Designing a nanobody against a DUF2795 domain-containing protein

The surface this nanobody covers on its target, a DUF2795 domain-containing protein from Eubacteriales, combines a pair of strands, the faces of several helices and nearby loops, including the tail of the chain. It offers hydrophobic side chains to rest against, a few acidic groups, and backbone that can form hydrogen bonds.

Target sequence: MMTKPSYPAFFHNIHRALRDVEYPITKEALLELVKDRDVRVDWNVTVPLSTMIEPIPQESFSCAADFYCRYIASLGN

Starting nanobody: QVQLQESGGGLVQPGGSLRLSCAASGSSISNYKMGWYRQPPGKQREWVATINSNDYIQYADSVKGRFAISRDNAKNTVYLQMNDLKPEDTAVYYCNAESVGLFSWGQGTQVTVSS

Modelled complex:
Amino acid sequence: MMTKPSYPAFFHNIHRALRDVEYPITKEALLELVKDRDVRVDWNVTVPLSTMIEPIPQESFSCAADFYCRYIASLGN
Amino acid sequence: QVQLQESGGGLVQPGGSLRLSCAASGSSISNYKMGWYRQPPGKQREWVATINSNDYIQYADSVKGRFAISRDNAKNTVYLQMNDLKPEDTAVYYCNAESVGLFSWGQGTQVTVSS
């Protein structure tokens, strides 16, 4: 397998997949809303959107920026 | 940059087991969401399992109860224990390290389940 190219649309695809979310929202309600959604995260790779949300420890999100901040923190550091 | 190298693939009979390893270099896996994906013949690469930096583990429904992901930060290695293998598990298995907006991949290791 070659080193993969960067996938510049990654955050755009996540944003589009969450366009119908009305904030504030609980994690539980968000997971129910997106339970059947996939998101493309690389050229030929999709993942269930729930895999990004489930590890986030917070139980609610006040706005989209809050969600993205919490998501990024959940990836590790 | 993190570099990933998979090993442990092979030919196995239905019902058998294999353990895949993913050795990382260039960076510590403790800082990444690590995962296993697979590409069955003629299909797109699909998600199998992930373990995040806080040891939160998730599995695709098709492998729950049969596969187990783990990591050993001291060896900088991620594992996929695959039990009760079925012909539909036949695929090239890829290790993945995810950071914000970037997926790093290994070269893949072939797993073939056939009688």
């Amino acid at each position: 397998m070659m080193t993969k190219p960067s996938y510049p649309a990654f955050f755009h695809n996540i944003h589009r997949a969450l366009r119908d979310v009305e904030y504030p929202i609980t994690k539980e309600a968000l997971l129910e809303l997106v339970k059947d959604r996939d998101v493309r995260v690389d050229w030929n790779v999709t993942v269930p959107l729930s895999t990004m949300i489930e590890p986030i420890p917070q139980e609610s999100f006040s706005c989209a920026a809050d969600f993205y901040c919490r998501y990024i923190a959940s990836l590790g550091n | 940059q993190v570099q990933l190298q998979e090993s442990g693939g092979g030919l196995v009979q239905p019902g058998g087991s294999l353990r895949l390893s993913c050795a990382a270099s260039g960076s510590s896996i403790s800082n990444y969401k690590m995962g296993w994906y697979r590409q069955p013949p003629g299909k797109q690469r699909e998600w199998v399992a992930t373990i995040n930096s806080n040891d939160y583990i998730q599995y695709a429904d098709s492998v729950k109860g049969r596969f187990a992901i783990s990591r050993d930060n001291a060896k900088n290695t991620v594992y996929l224990q695959m039990n009760d293998l079925k012909p539909e598990d036949t695929a090239v298995y890829y290790c993945n390290a995810e950071s914000v907006g970037l997926f790093s991949w290994g070269q893949g290791t072939q797993v073939t389940v056939s009688s």

Residues are numbered sequentially along each chain, without an antibody numbering scheme. Every structure and effect described here is computed, by modelling the complexes and comparing their interfaces, and none is measured.

The nanobody begins with its three binding loops, CDR1, CDR2 and CDR3, at the interface, along with part of its framework. Framework residues Tyr37, Trp47 and Trp105 lie along the target's strands, while Gln58 in CDR2 hydrogen-bonds to the target's Thr51 and Glu54. All substitutions are in the nanobody. Each variant is built from and compared with the reference, meaning the best design so far.

1. Glu98 in CDR3 hydrogen-bonds to the target's Tyr71 and rests against Leu75. What does Glu98Phe do here? Predicted affinity falls sharply, and the model cannot place the nanobody reliably. There are no trustworthy new contacts to inspect, but phenylalanine cannot take over the hydrogen bond, and its ring may be too bulky for the site. The starting design remains the reference.

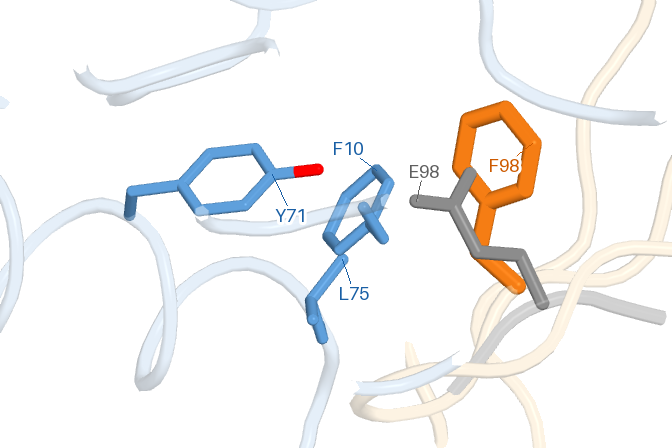
Glu98Phe beside target Phe10, Tyr71 and Leu75, with the old side chain gray, the new one orange and the target's residues blue. Dashes in these pictures mark polar contacts in a single prediction; a bond that most other predictions lack is treated as absent in the text.

2. Tyr56 in CDR2 lies against the target's Glu54 and Pro55, and Phe103 in CDR3 touches its Val41. How does Tyr56Arg + Phe103Pro fare? It is a far poorer predicted binder, with no dependable binding geometry, and is dropped. Arginine could in principle pair with the glutamate, but the variant gives up aromatic surface in two loops, and proline also restricts the backbone. Either substitution could be responsible.

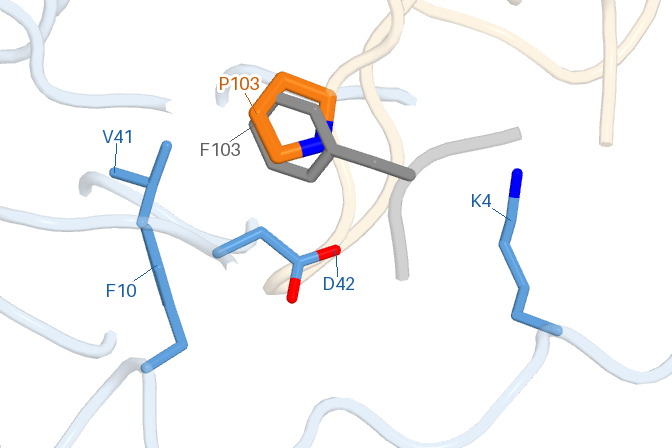
Phe103Pro with target Lys4, Phe10, Val41 and Asp42.

3. Lys33 in CDR1 leans on the target's Leu75 and hydrogen-bonds to the backbone of Thr51. What follows from Lys33Ile, which makes this side chain purely hydrophobic? The variant ranks worse, so lysine stays. Isoleucine still meets Leu75, but the bond to Thr51 is gone. Lysine seems to do two jobs, packing with its carbon chain and bonding with its amino tip, and isoleucine can do only the first.

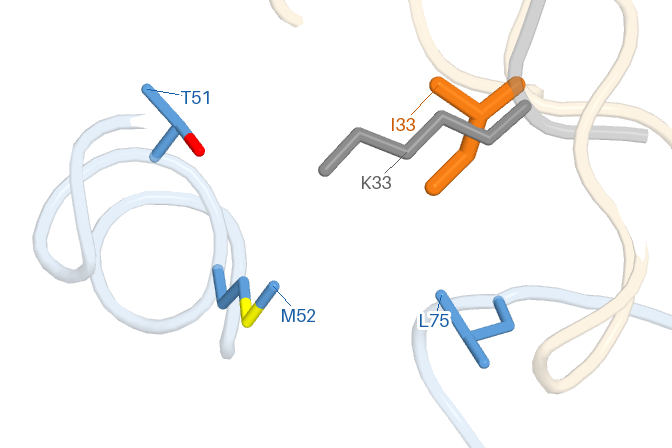
Lys33Ile with target Thr51, Met52 and Leu75.

4. Ser53 in CDR2 only grazes the target's Leu75 and Gly76, and Leu102 in CDR3 just reaches its Lys4. What is the effect of Ser53Gly + Leu102Pro? Predicted affinity increases, and this variant becomes the reference. The backbone of Gly53 now hydrogen-bonds to the Leu75 backbone and to Asn77, while Pro102 lightly touches Tyr7. In CDR1, Ser30 and Lys33 gain backbone-to-backbone bonds with the target's Asn77 and Leu75, respectively. Removing the serine side chain may let the target's tail settle against both loops, although the proline's share in the gain cannot be separated.

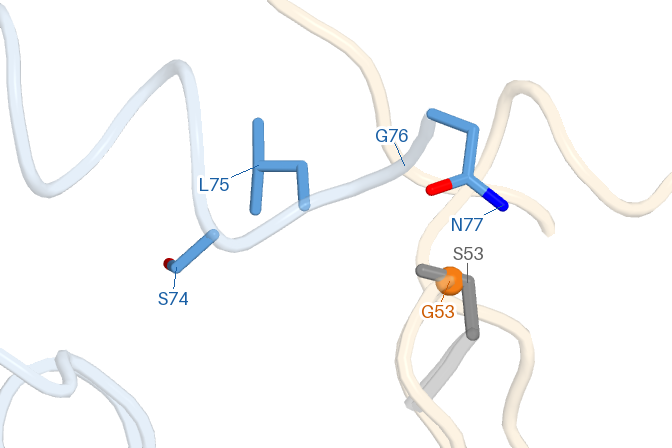
Ser53Gly with target Ser74, Leu75, Gly76 and Asn77.

5. Gly53 now bonds through its backbone to the target's Leu75 and Asn77. What happens when Gly53Asn puts a polar side chain there? The substitution is computed to be strongly unfavorable and is not kept. Asn53 rests on Gly76 without making glycine's hydrogen bonds. The nanobody's Ser30 also loses its bond to Asn77, and its Asn52 loses one to the Ser74 backbone. The side chain probably occupies room that the target's tail needs.

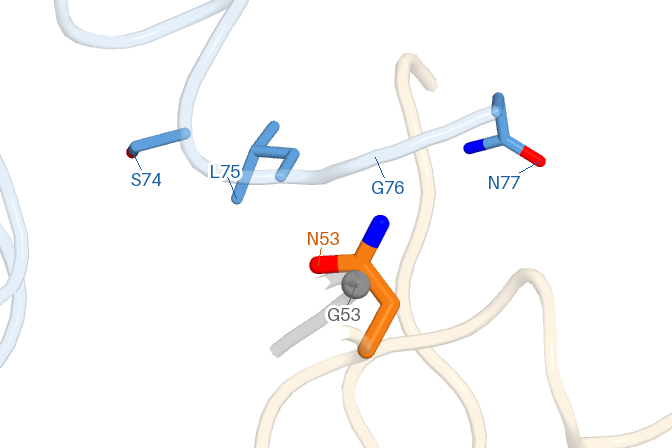
Gly53Asn with target Ser74, Leu75, Gly76 and Asn77.

6. Tyr32 in CDR1 brushes the target's Leu75 and Gly76, while Phe103 now packs against Phe10 as well as Val41. Where does Tyr32Lys + Phe103Ile stand? It is a poorer predicted binder, leaving the reference unchanged. Lys32 only skims the tail, and Ile103 keeps Val41 but loses Phe10. The nanobody's Asn31 gains a bond to Asn77, and its Asn52 and Asn54 reach Pro55, but the bonds from Ser30 to Asn77 and from Lys33 to Thr51 disappear. Rearranged loops or thinner CDR3 packing could each account for the decline.

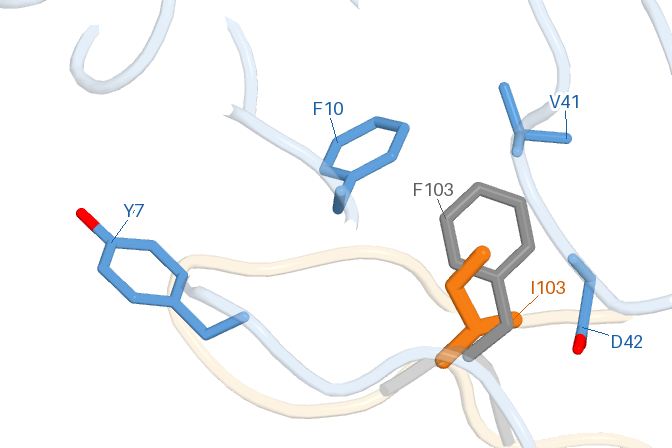
Phe103Ile with target Tyr7, Phe10, Val41 and Asp42.

7. Ser30 in CDR1 pairs its backbone with that of the target's Asn77, and Asn52 in CDR2 hydrogen-bonds to the Ser74 backbone. What comes of Ser30Asn + Asn52Leu? The variant ranks much worse and is set aside, its position on the target now uncertain. Leucine is close to asparagine in size but has no polar group to offer Ser74. That makes it a plausible cause, though the substitution at position 30 may also contribute.

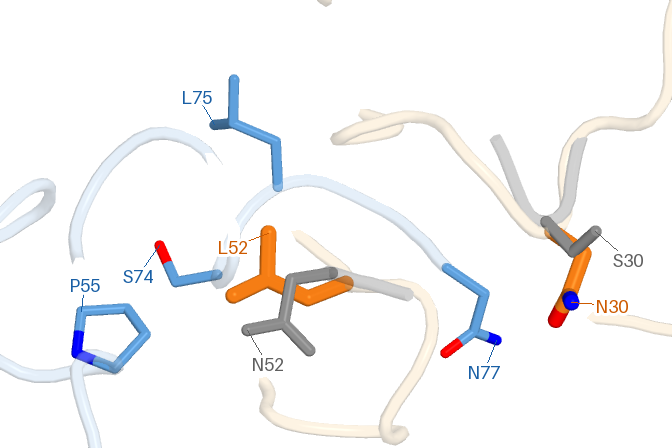
Ser30Asn + Asn52Leu, overlaid on the reference complex, with target Pro55, Ser74, Leu75 and Asn77.

8. The ring of Tyr56 covers the target's Glu54 and Pro55. How does the aliphatic side chain of Tyr56Leu compare? Predicted affinity decreases, and tyrosine is retained. Leu56 finds no lasting contact, and the nanobody shifts on the target. Its Lys33 trades bonds with Thr51 and Leu75 for one with Ser74, its Tyr37 moves onto Thr51, and its Ser30 lets go of Asn77. Flat aromatic rings stack well on proline, so Tyr56 probably helps fix the nanobody's orientation.

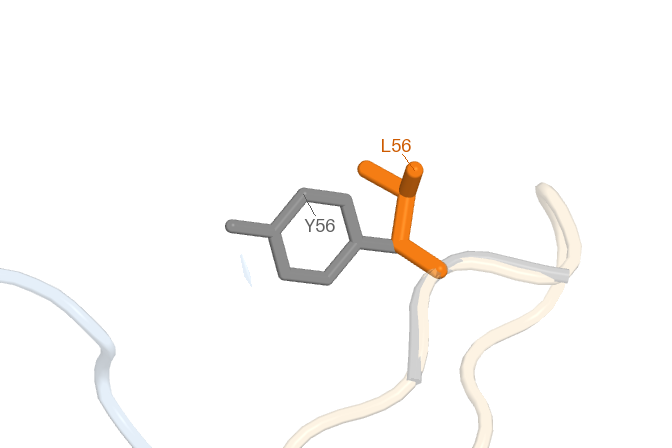
Tyr56Leu, with the reference nanobody overlaid on the variant.

9. Lys33 at this point bonds to the target's Thr51, packs against Leu75 and also pairs with the Leu75 backbone. What does Lys33Gly, which removes the side chain, do? Predicted affinity drops steeply, and the variant is discarded. Only the backbone bond to Leu75 survives. Isoleucine, which preserved the packing, cost less in its own comparison, suggesting that both the carbon chain and the amino group of lysine matter.

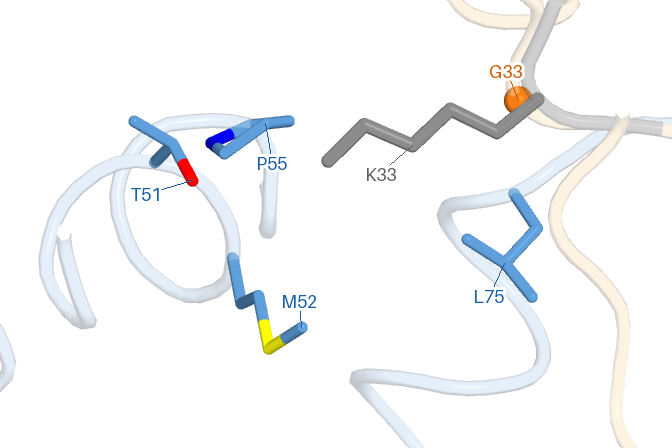
Lys33Gly with target Thr51, Met52, Pro55 and Leu75.

10. Asn52 reaches the backbone of the target's Ser74 with a small amide. What is the result of Asn52Trp, which supplies a large aromatic ring? This is a much poorer predicted binder, for which the model settles on no convincing complex, so Asn52 stays. Tryptophan is probably too large and wrongly shaped to reproduce the bond. Like the earlier variant containing Leu52, it fits the idea that this site needs a compact polar group.

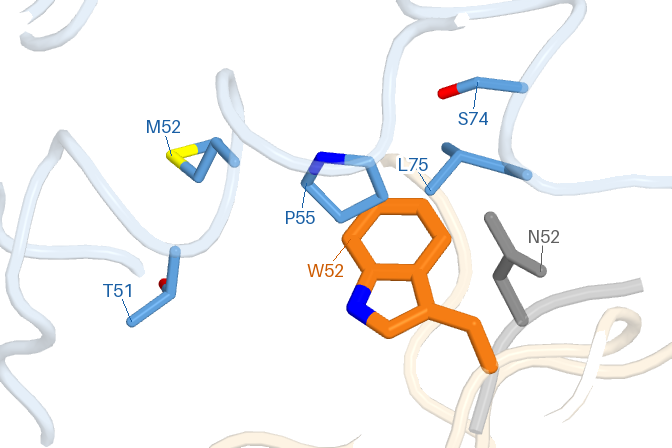
Asn52Trp with target Thr51, Met52, Pro55, Ser74 and Leu75.

11. Asn54 in CDR2 makes only glancing contact with the target's Asn77. What changes with Asn54Gln, the same amide on a longer arm? The variant ranks better and takes over as the reference. Gln54 hydrogen-bonds to the backbone of Gly76. The extra methylene apparently brings the amide within reach of the tail, adding to the bonds its neighbors already make there.

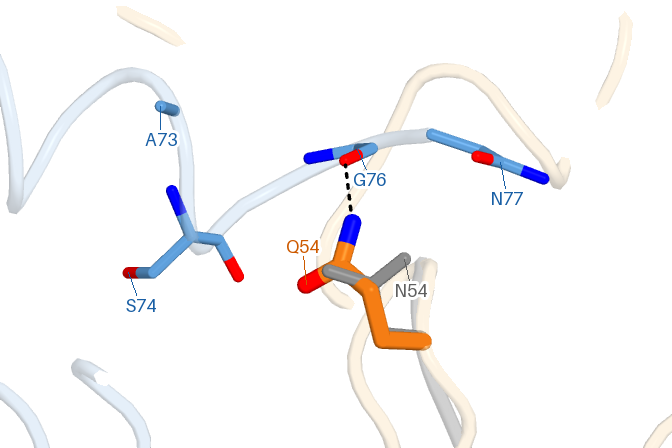
Asn54Gln with target Ala73, Ser74, Gly76 and Asn77.

12. Phe103 sits against the target's Phe10 and Val41. How does this hydrophobic patch respond to Phe103Leu? Predicted affinity rises, and the substitution is carried into the reference. Leu103 keeps the same partners, and the nanobody's Glu98 now packs against Phe10 too. The smaller side chain may let CDR3 fit more closely. Isoleucine, which branches nearer the backbone, did not hold Phe10, but it came with a second substitution, so that comparison is only suggestive.

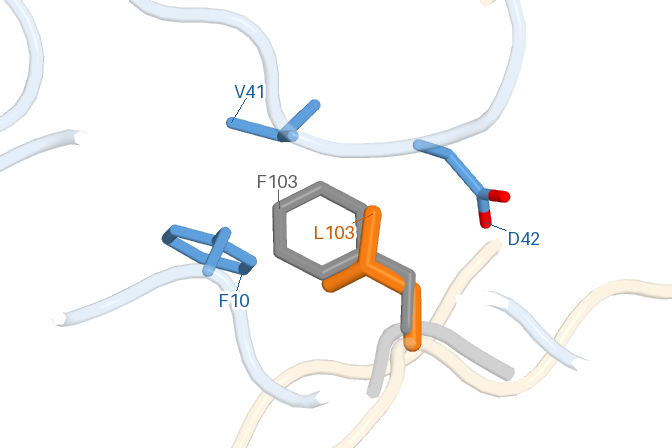
Phe103Leu with target Phe10, Val41 and Asp42.

13. With Gln54 and Leu103 in place, Gly53 pairs with the backbone of the target's Leu75. What does Gly53Asn do in this setting? It again ranks far worse and is rejected. Asn53 lies on Gly76 instead of bonding to Leu75, and the bonds from the nanobody's Ser30 and Gln54 to the tail are lost. In CDR3, Leu103 gains contact with the target's Asp42 while Glu98 leaves Phe10. The repeated result suggests that crowding at position 53 persists despite the new neighbor.

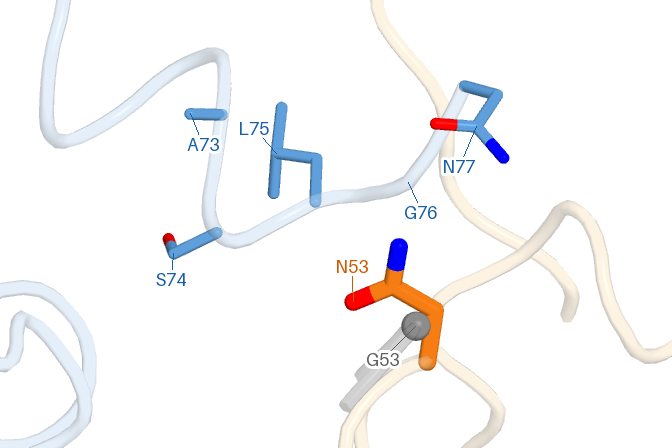
Gly53Asn with target Ala73, Ser74, Leu75, Gly76 and Asn77.

14. Gly53 meets the target's Leu75 through backbone alone. What about Gly53Tyr, which offers both a ring and a hydroxyl? The substitution is computed to be highly unfavorable, and glycine stays. Tyr53 hydrogen-bonds to the Ala73 backbone and packs along Ser74, Leu75 and Gly76, while Leu103 picks up Asp42. However, the nanobody's Ser30, Lys33, Asn52 and position 53 itself all lose bonds to the backbone of the target's final stretch. The new contacts seem a poor exchange for that network.

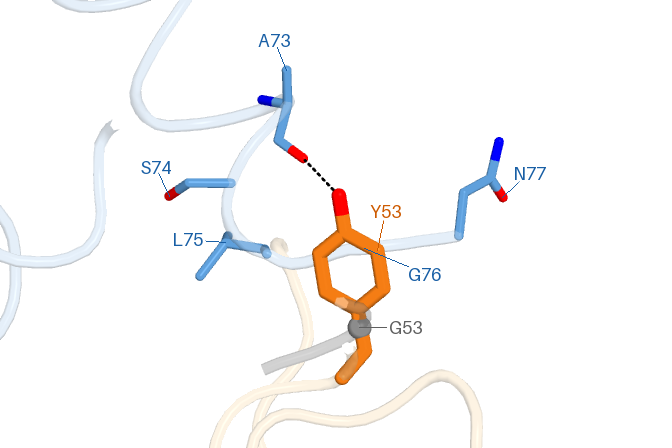
Gly53Tyr with target Ala73, Ser74, Leu75, Gly76 and Asn77.

15. Tyr32 lightly touches the target's Leu75 and Gly76, while Glu98 bonds to Tyr71 and packs against Phe10 and Leu75. How does Tyr32Leu + Glu98Pro perform? Predicted affinity decreases greatly, no reliable arrangement of the complex emerges, and the reference stands. Proline, like phenylalanine before it, cannot bond to Tyr71 with its side chain, and it may also distort CDR3. The effect of Leu32 cannot be disentangled from this.

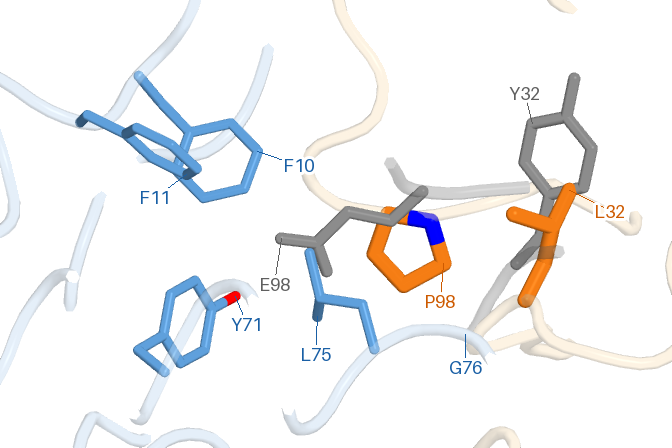
Tyr32Leu + Glu98Pro, overlaid on the reference complex, with target Phe10, Phe11, Tyr71, Leu75 and Gly76.

16. Pro102 now nestles against the target's Tyr7 and Pro8, with the acidic Asp42 nearby. What does a positive charge, from Pro102Arg, bring? The variant is a far poorer predicted binder and is not adopted. Arg102 forms a salt bridge with Asp42 and touches Lys4, but the nanobody shifts much as it did with Tyr56Leu. Its Lys33 leaves Thr51 and Leu75 for Ser74, its Tyr37 meets Thr51, and its Ser30 releases Asn77. The salt bridge apparently cannot make up for the lost proline packing and the displaced CDR1.

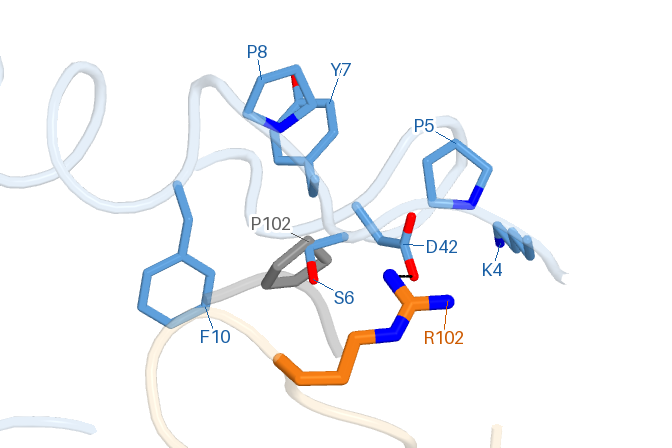
Pro102Arg with target Lys4, Pro5, Ser6, Tyr7, Pro8, Phe10 and Asp42.

17. Tyr32 still has only slight contact with the target's Leu75 and Gly76. What does Tyr32Ile do on its own? Predicted affinity falls a long way, so tyrosine is kept. Ile32 grazes the same residues, and its own contacts do not explain the drop. Around it, however, the nanobody's Ser30, Lys33 and Asn52 lose their bonds to Asn77, Thr51 and Ser74, respectively. The variant containing Lys32 also lost the Ser30 and Lys33 bonds, so the tyrosine may hold CDR1 in shape.

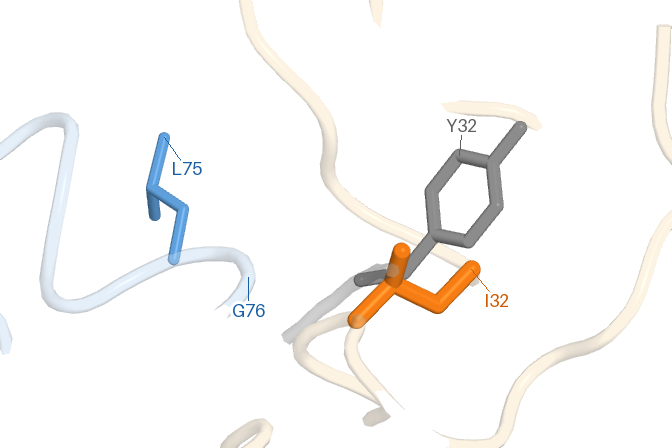
Tyr32Ile with target Leu75 and Gly76.

The best design overall is variant 12, which carries Ser53Gly + Asn54Gln + Leu102Pro + Phe103Leu. It is a far better predicted binder than the starting nanobody, and its interface is modelled with confidence.

Final nanobody: QVQLQESGGGLVQPGGSLRLSCAASGSSISNYKMGWYRQPPGKQREWVATINGQDYIQYADSVKGRFAISRDNAKNTVYLQMNDLKPEDTAVYYCNAESVGPLSWGQGTQVTVSS

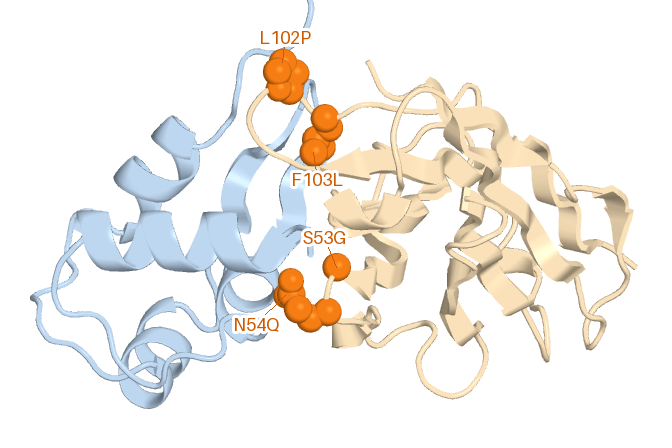
The whole final complex, with the target pale blue, the nanobody pale orange and the side chains that differ from the start as orange spheres.

Above all, the predictions favor a binder that hydrogen-bonds to the target's backbone from Ser74 to Asn77. In this nanobody, that means glycine at position 53 to leave room, a compact amide at 52, the longer glutamine at 54, and backbone pairing from Ser30 and Lys33. Position 33 does best with lysine, which lies across the target's Leu75 and reaches Thr51. Tyrosine is favored at 56, where it covers the target's Glu54 and Pro55, and at 32, where its role appears indirect.

In CDR3, the models prefer glutamate at 98 for the target's Tyr71, proline at 102 against Tyr7 and Pro8, and leucine at 103 against Phe10 and Val41. Gln58 and the framework residues along the target's strands complete the interface, although no variant tests them.

The predictions argue against adding a side chain at 53, replacing the polar groups at 33, 52 or 98 with hydrophobic ones, and giving up either tyrosine. They also weigh against a new salt bridge or extra packing when it comes at the cost of the hydrogen bonds along the target's tail.